# Substitutions in a nanobody directed at a Helicobacter pylori toxin

The target is an addiction module toxin of the RelE/StbE family from Helicobacter pylori.

Target sequence: MLLNGFDDSVLKEVILTLRKKEPLPPPFKDHALKGIWKPYRECHIKPDILLVYLVKDDELILVRLGSHSELF

Starting nanobody, numbered sequentially rather than by an antibody scheme: EVQLQASGGGLVQPGGSLRLSCAASGIIFRLYTMSWYRQAPGKQREVVATILKSGSTIYQDSVEGRFTISRDMAKNTVYLQMNSLKPEDTAVYFCNAFDSSSGGANYWGQGTQVTVSS

Predicted structure:
Amino acid sequence: MLLNGFDDSVLKEVILTLRKKEPLPPPFKDHALKGIWKPYRECHIKPDILLVYLVKDDELILVRLGSHSELF
Amino acid sequence: EVQLQASGGGLVQPGGSLRLSCAASGIIFRLYTMSWYRQAPGKQREVVATILKSGSTIYQDSVEGRFTISRDMAKNTVYLQMNSLKPEDTAVYFCNAFDSSSGGANYWGQGTQVTVSS
């Protein structure tokens, strides 16, 4: 159910922060995606685990979660 | 005024252990995401461990299983326990405090040198 070595409590805290529309701490390397992924964003839940998401109005839409190799 | 005081660096043999401390003043510690970064000569500064406001921890792959970040709320101090040290762990180590709720306030401590030499 969970990704290898992944603790979902980190993801829950990231989601809470994003729902409050607050900036993520720098280690998450949160940034906007470009090209076909516009206007989605991604952040690094762990160095090797990425979350692709979108904040639209008051909604947080989670698109993908997985290792770098699994998503790209 | 927020201040971070990092300490505990030193010279250690490979396989040894070292514990870094970062004492914070001027902040309520549980409101911050705390991280340890390191910078080796000629390299970019990189995050090695983070402890979130909830207490959840995140590690760089190269240190996972060897390093443990922890905090003591009563002493307003974050620690980095470093075990099974390797020469590639040689770097200046910095602590960092980040407050998402204040628009991203970001504070750095002075570095402490860790040298692992055979």
């Amino acid at each position: 159910m969970l990704l290898n070595g992944f603790d979902d409590s980190v993801l829950k805290e990231v989601i809470l922060t994003l729902r409050k529309k607050e900036p993520l701490p720098p280690p998450f390397k949160d940034h906007a995606l470009k090209g076909i992924w516009k206007p989605y964003r991604e952040c690094h839940i762990k160095p090797d685990i990425l979350l692709v998401y979108l904040v639209k109005d008051d909604e947080l839409i989670l698109v993908r979660l997985g290792s770098h190799s699994e998503l790209f | 005024e927020v201040q971070l005081q990092a300490s505990g660096g030193g010279l250690v043999q490979p396989g040894g252990s070292l514990r870094l401390s970062c004492a914070a003043s001027g902040i309520i510690f549980r409101l911050y995401t705390m991280s340890w970064y390191r910078q080796a000569p000629g390299k970019q500064r990189e995050v090695v461990a983070t402890i979130l406001k909830s207490g959840s921890t995140i590690y760089q792959d190269s240190v996972e299983g060897r390093f443990t970040i922890s905090r003591d709320m009563a002493k307003n101090t974050v620690y980095l326990q470093m075990n099974s040290l390797k020469p590639e762990d040689t770097a200046v180590y910095f602590c960092n405090a980040f407050d998402s709720s204040s628009g991203g306030a970001n504070y750095w401590g002075q570095g402490t040198q860790v040298t692992v030499s055979s």

All structures and binding effects described here are computed predictions, not measurements.

## Step 1: L52H

In simulations, the variant with L to H at position 52 is predicted to bind less favorably than the starting design. Binder L52, in CDR2, rests against target V10, E13 and F28. The variant has no reliable pose, but polar histidine plausibly suits this largely hydrophobic patch less well.

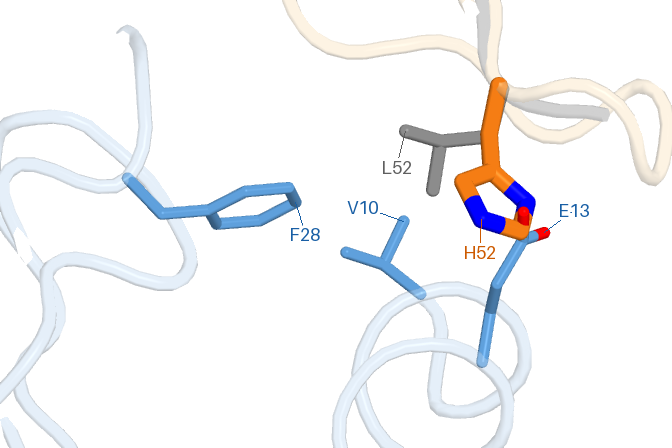
L52H overlaid on the earlier pose, with the old side chain gray, the new one orange and target V10, E13 and F28 blue. Throughout, dashed lines are the polar contacts of just the one model drawn; the discussion ignores those that don't recur across predictions.

## Step 2: N106E

With N to E at position 106, the complex is predicted to form more readily. This CDR3 residue only grazes target P26 before and after gaining its negative charge, so contacts do not explain the improvement. The substitution is kept.

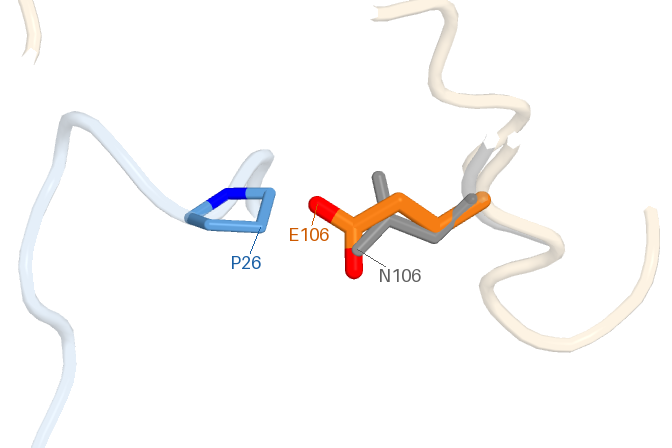
N106E beside target P26.

## Step 3: T33R, S54L, F98Y

According to the model, T to R at position 33, S to L at position 54 and F to Y at position 98 together greatly decrease predicted binding. Binder T33 (CDR1) ordinarily meets target P25, S54 hydrogen-bonds to target E13, and F98 covers target P23 through P26. Larger side chains may crowd these sites, though the variant cannot be placed reliably.

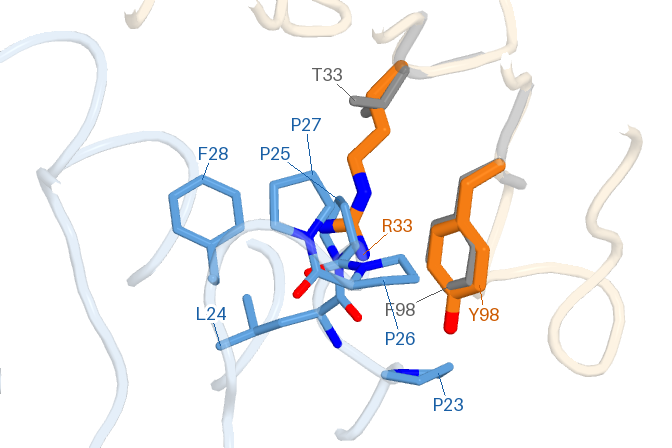
F98Y and T33R overlaid on the earlier pose, with target P23 through F28.

## Step 4: T33S, K53P, A105P

Combining T to S at position 33, K to P at position 53 and A to P at position 105 appears to compromise predicted binding severely, leaving no dependable pose. Serine removes a methyl group near target P25, and proline lacks the amide hydrogen that binder K53 probably donates to target E13. Binder A105 has no persistent contact to lose.

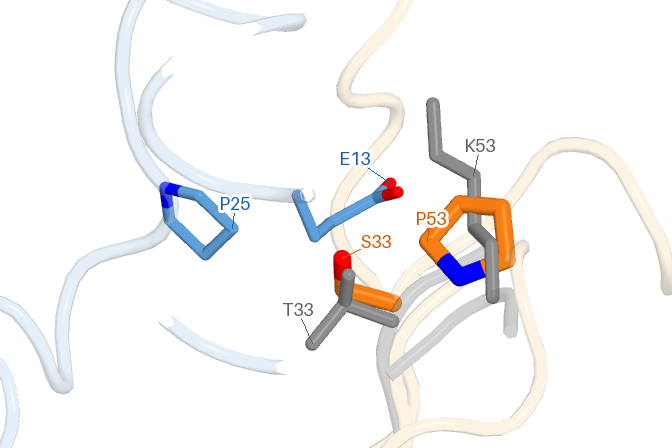
T33S and K53P with target E13 and P25.

## Step 5: S35T, S54G, I58N

With S to T at position 35, S to G at position 54 and I to N at position 58, predicted affinity rises relative to the best design so far. All three are kept.

Binder T35, with its added methyl, packs against target P27, which serine only brushes. Position 58 trades hydrophobic contact with target V10 and F28 for a hydrogen bond to the backbone of target I45. Position 54 loses its side-chain bond to target E13 but retains the backbone one.

Nearby, binder G55 gains a backbone bond to target E13, and binder S56 bonds to the backbone of target S9. Binder K53 loses its bond to target E13 and lies near the like-charged target K20. No single substitution can be credited.

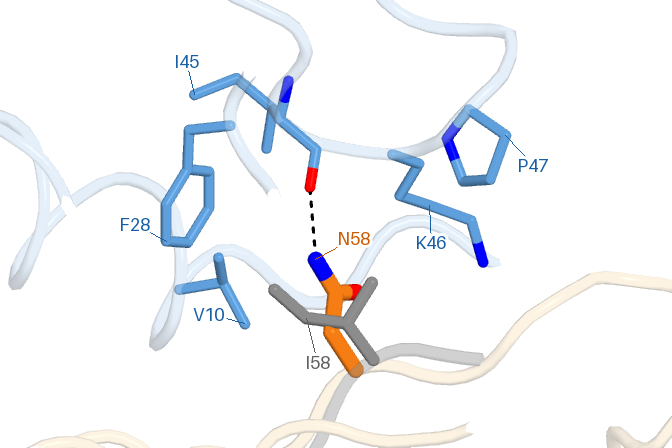
I58N with target V10, F28, I45, K46 and P47.

## Step 6: K53P, Y59F, A105K

In simulations, the variant with K to P at position 53, Y to F at position 59 and A to K at position 105 is predicted to bind more favorably, and it becomes the best design so far. Proline removes the charge near target K20 and only grazes target E13. It may be tolerated now, unlike in step 4, because the backbone bond at position 53 is already gone. Binder F59 still skims target P47, K105 makes no lasting contact, and binder E64 loses a salt bridge with target K46.

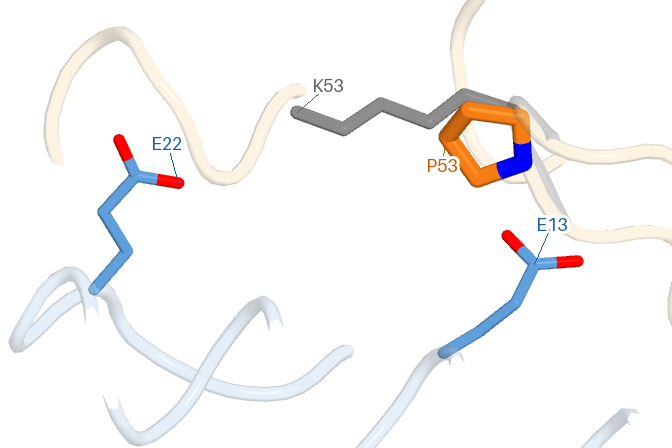
K53P with target E13 and E22.

## Step 7: G54A, S56N, S100D

With G to A at position 54, S to N at position 56 and S to D at position 100, the complex is expected to form far less readily. Binder G54 and S56 hydrogen-bond to target E13, with S56 also fitting against target S9 and V10, while binder S100 bonds to the backbone of target P23. No reliable pose emerges, but added bulk may disturb CDR2, and aspartate cannot donate a hydrogen bond as serine does.

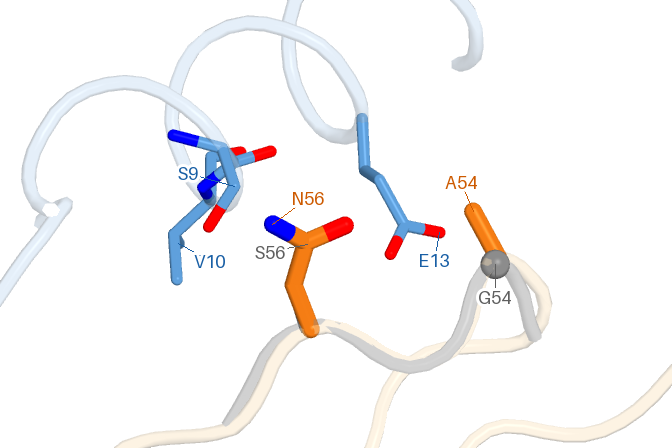
S56N and G54A overlaid on the earlier pose, with target S9, V10 and E13.

## Step 8: S102G

According to the model, S to G at position 102 leaves computed binding essentially unaffected. Neither residue contacts the target steadily. The salt bridge between binder E64 and target K46 returns without evident benefit, and the substitution is not kept.

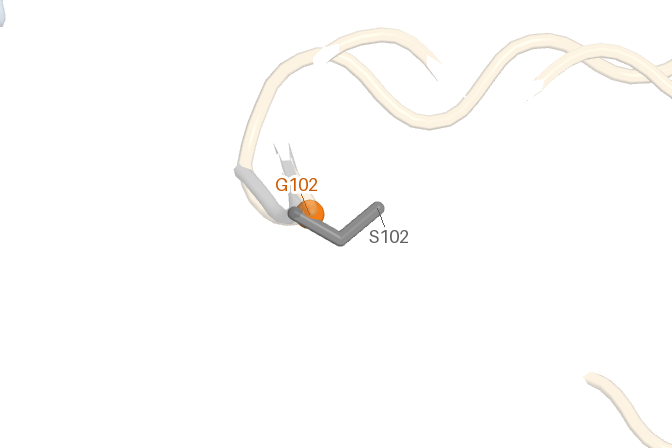
S102G, with no target residue close enough to draw.

## Step 9: S101G, G103F, G104Y

Together, S to G at position 101, G to F at position 103 and G to Y at position 104 appear to compromise predicted binding heavily. Binder S101 only skims target E22, and the glycines only skim target P23. The variant's placement is uncertain; aromatic rings may not fit, or CDR3 may need glycine's flexibility.

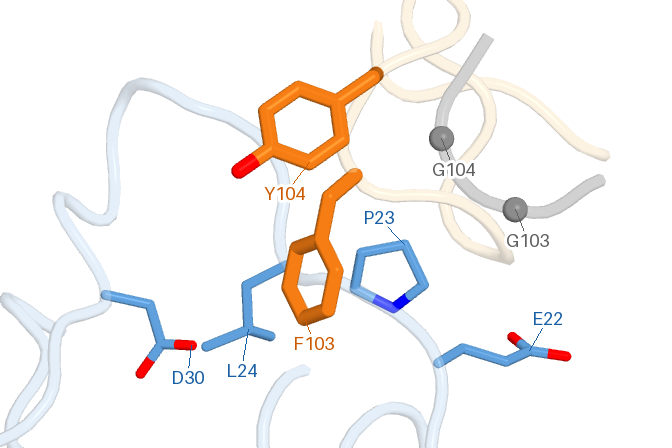
G104Y and G103F overlaid on the earlier pose, with target E22, P23, L24 and D30.

## Step 10: L52V, T57L, G104I

With L to V at position 52, T to L at position 57 and G to I at position 104, predicted affinity falls sharply, and no pose is trustworthy. Valine may be too short to reach target E13 and F28 as leucine does. The other substitutions add bulk where the binder only brushes target V10 and P23.

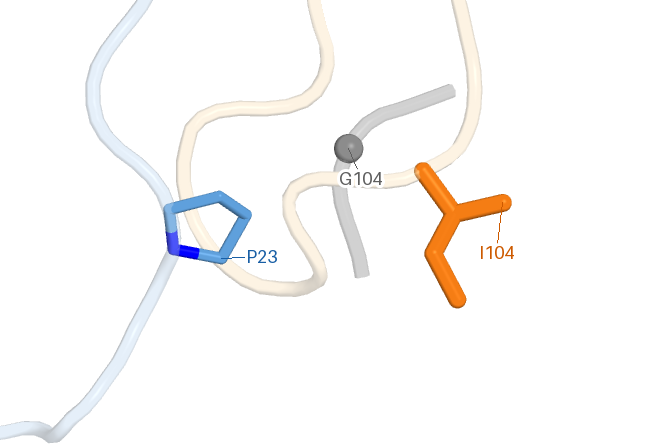
G104I overlaid on the earlier pose, with target P23.

## Step 11: P53Y, F98V, S101K

In simulations, the variant with P to Y at position 53, F to V at position 98 and S to K at position 101 is predicted to bind far less favorably than the best design so far. Its pose is unresolved. Losing the ring that spans target P23 through P26 is a plausible cause, since binder P53 and S101 only graze target E13 and E22.

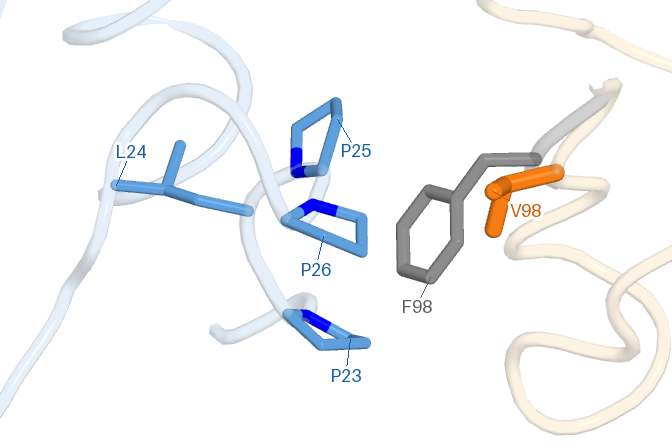
F98V overlaid on the earlier pose, with target P23 through P26.

## Step 12: D99R

With D to R at position 99, the complex is predicted to form more readily, and the substitution is kept. Neither residue holds a steady target contact. Binder E64 regains its salt bridge with target K46, while binder S56 loses its hydrogen bonds to target S9. The same bridge brings no gain in step 8, so the benefit of this charge reversal remains unexplained.

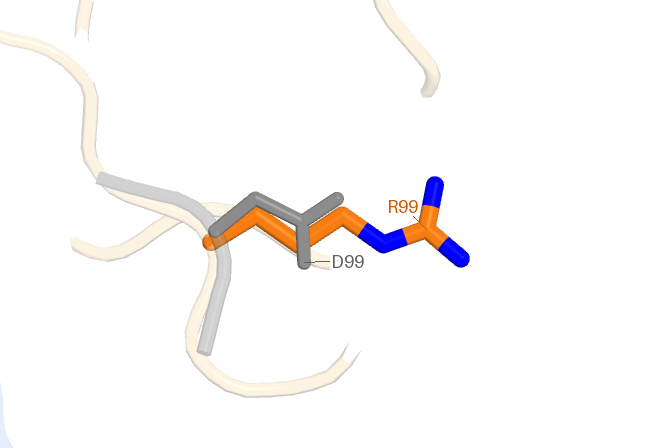
D99R, with no target residue close enough to draw.

## Step 13: T57V

According to the model, T to V at position 57 leaves predicted binding about the same. Both similarly shaped residues just brush target V10, suggesting that the hydroxyl matters little. Threonine stays.

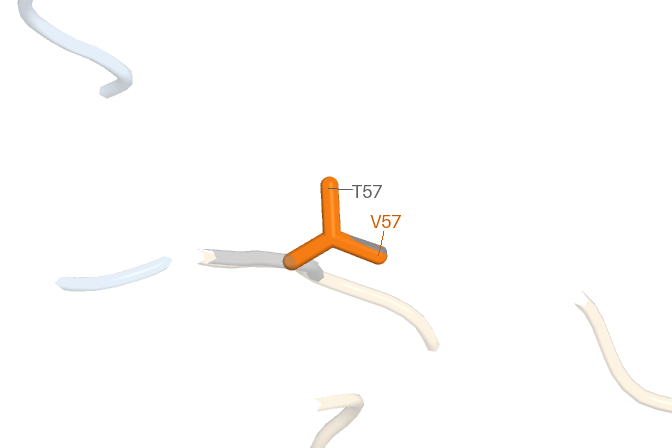
T57V, with no target residue close enough to draw.

## Step 14: S56Y, F98I, G103I

Combining S to Y at position 56, F to I at position 98 and G to I at position 103 appears to weaken predicted binding greatly. The variant cannot be placed with confidence. Tyrosine may overfill serine's niche against target S9, V10 and E13, while the isoleucines replace the ring over target P23 through P26 and a glycine near target P23.

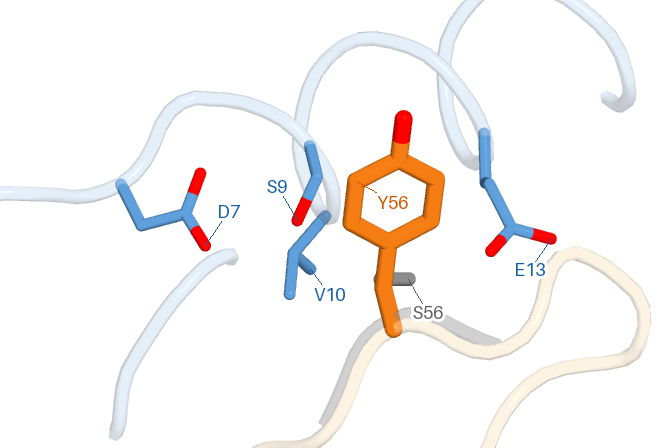
S56Y overlaid on the earlier pose, with target D7, S9, V10 and E13.

## Step 15: T33S, L52W, F98Y

With T to S at position 33, L to W at position 52 and F to Y at position 98, predicted affinity falls steeply, and no reliable pose remains. All three alter packing residues. Serine may cover target P25 less well, tryptophan may crowd target E13 and F28, and tyrosine brings a hydroxyl to the nonpolar target stretch from P23 to P26.

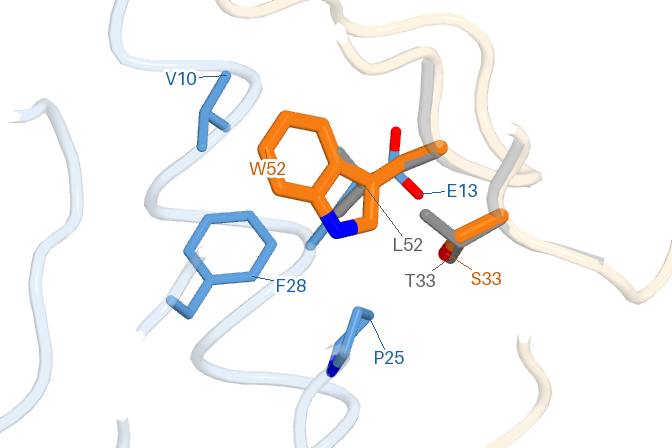
L52W and T33S overlaid on the earlier pose, with target V10, E13, P25 and F28.

## Step 16: T35S, G54S, F59Y

In simulations, reverting T to S at position 35, G to S at position 54 and F to Y at position 59 makes predicted binding less favorable. Binder S35 only grazes target P27, where threonine packs, and position 59 still skims target P47. Binder S54 regains a side-chain bond to target E13, but G55 and S56 lose their bonds to it, S56 bonding to target S9 instead. This seems a poor exchange, and the reversions are dropped.

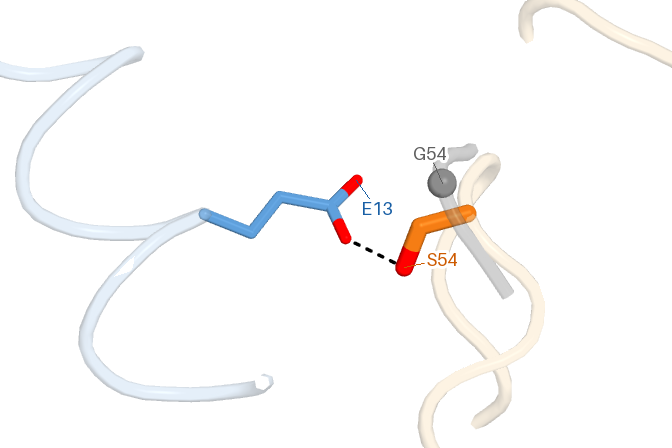
G54S with target E13.

## Step 17: P53S, G55R, S101R

With P to S at position 53, G to R at position 55 and S to R at position 101, the complex is expected to form less readily. Binder R55 keeps the backbone bond to target E13, positions 53 and 101 still brush target E13 and E22, and binder S56 regains bonds to target S9. These contacts do not explain the loss.

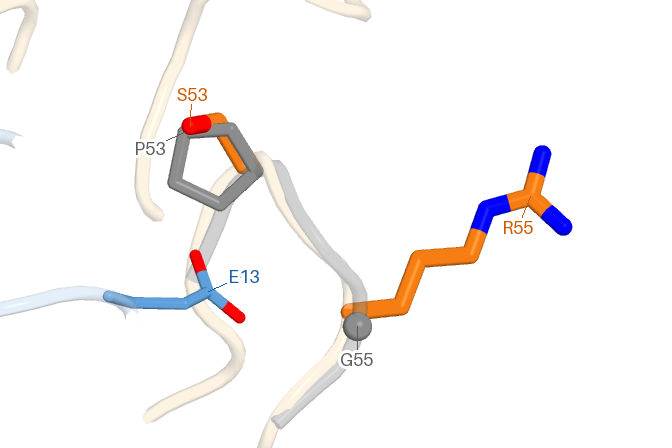
G55R and P53S with target E13.

## The final design and what the target favors

The best design overall comes from step 12 and carries T35, P53, G54, N58, F59, R99, K105 and E106. It is predicted to bind far better than the start, with moderate confidence in the interface.

Final sequence: EVQLQASGGGLVQPGGSLRLSCAASGIIFRLYTMTWYRQAPGKQREVVATILPGGSTNFQDSVEGRFTISRDMAKNTVYLQMNSLKPEDTAVYFCNAFRSSSGGKEYWGQGTQVTVSS

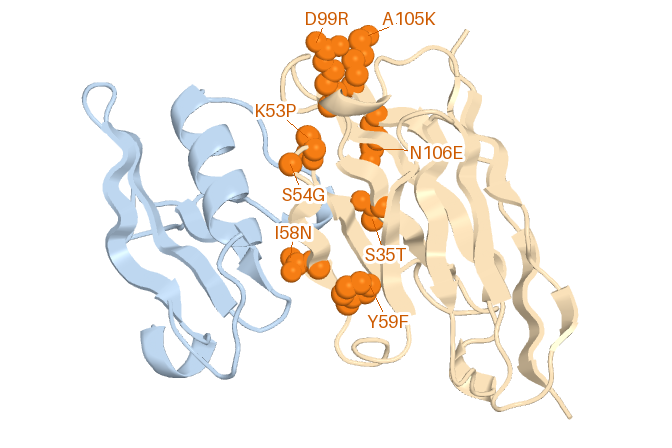
The final complex, with the target pale blue, the binder pale orange and side chains that differ from the start as orange spheres.

The predictions favor nonpolar packing on the target's proline-rich stretch: binder F98 across P23 through P26, binder T33 on P25, and binder T35 and V47 on P27. They also favor a medium-sized hydrophobic residue, leucine, at binder position 52 against target E13 and F28.

Among polar contacts, they favor small residues at binder positions 54 to 56, whose backbones and S56 hydroxyl hydrogen-bond to target E13. Binder N58 and S100 bond to the target backbone at I45 and P23, and binder E64 pairs with target K46.

The predictions disfavor replacing binder L52 or F98 and adding bulk at positions 54 to 56, 103 or 104, although only L52 is tested alone.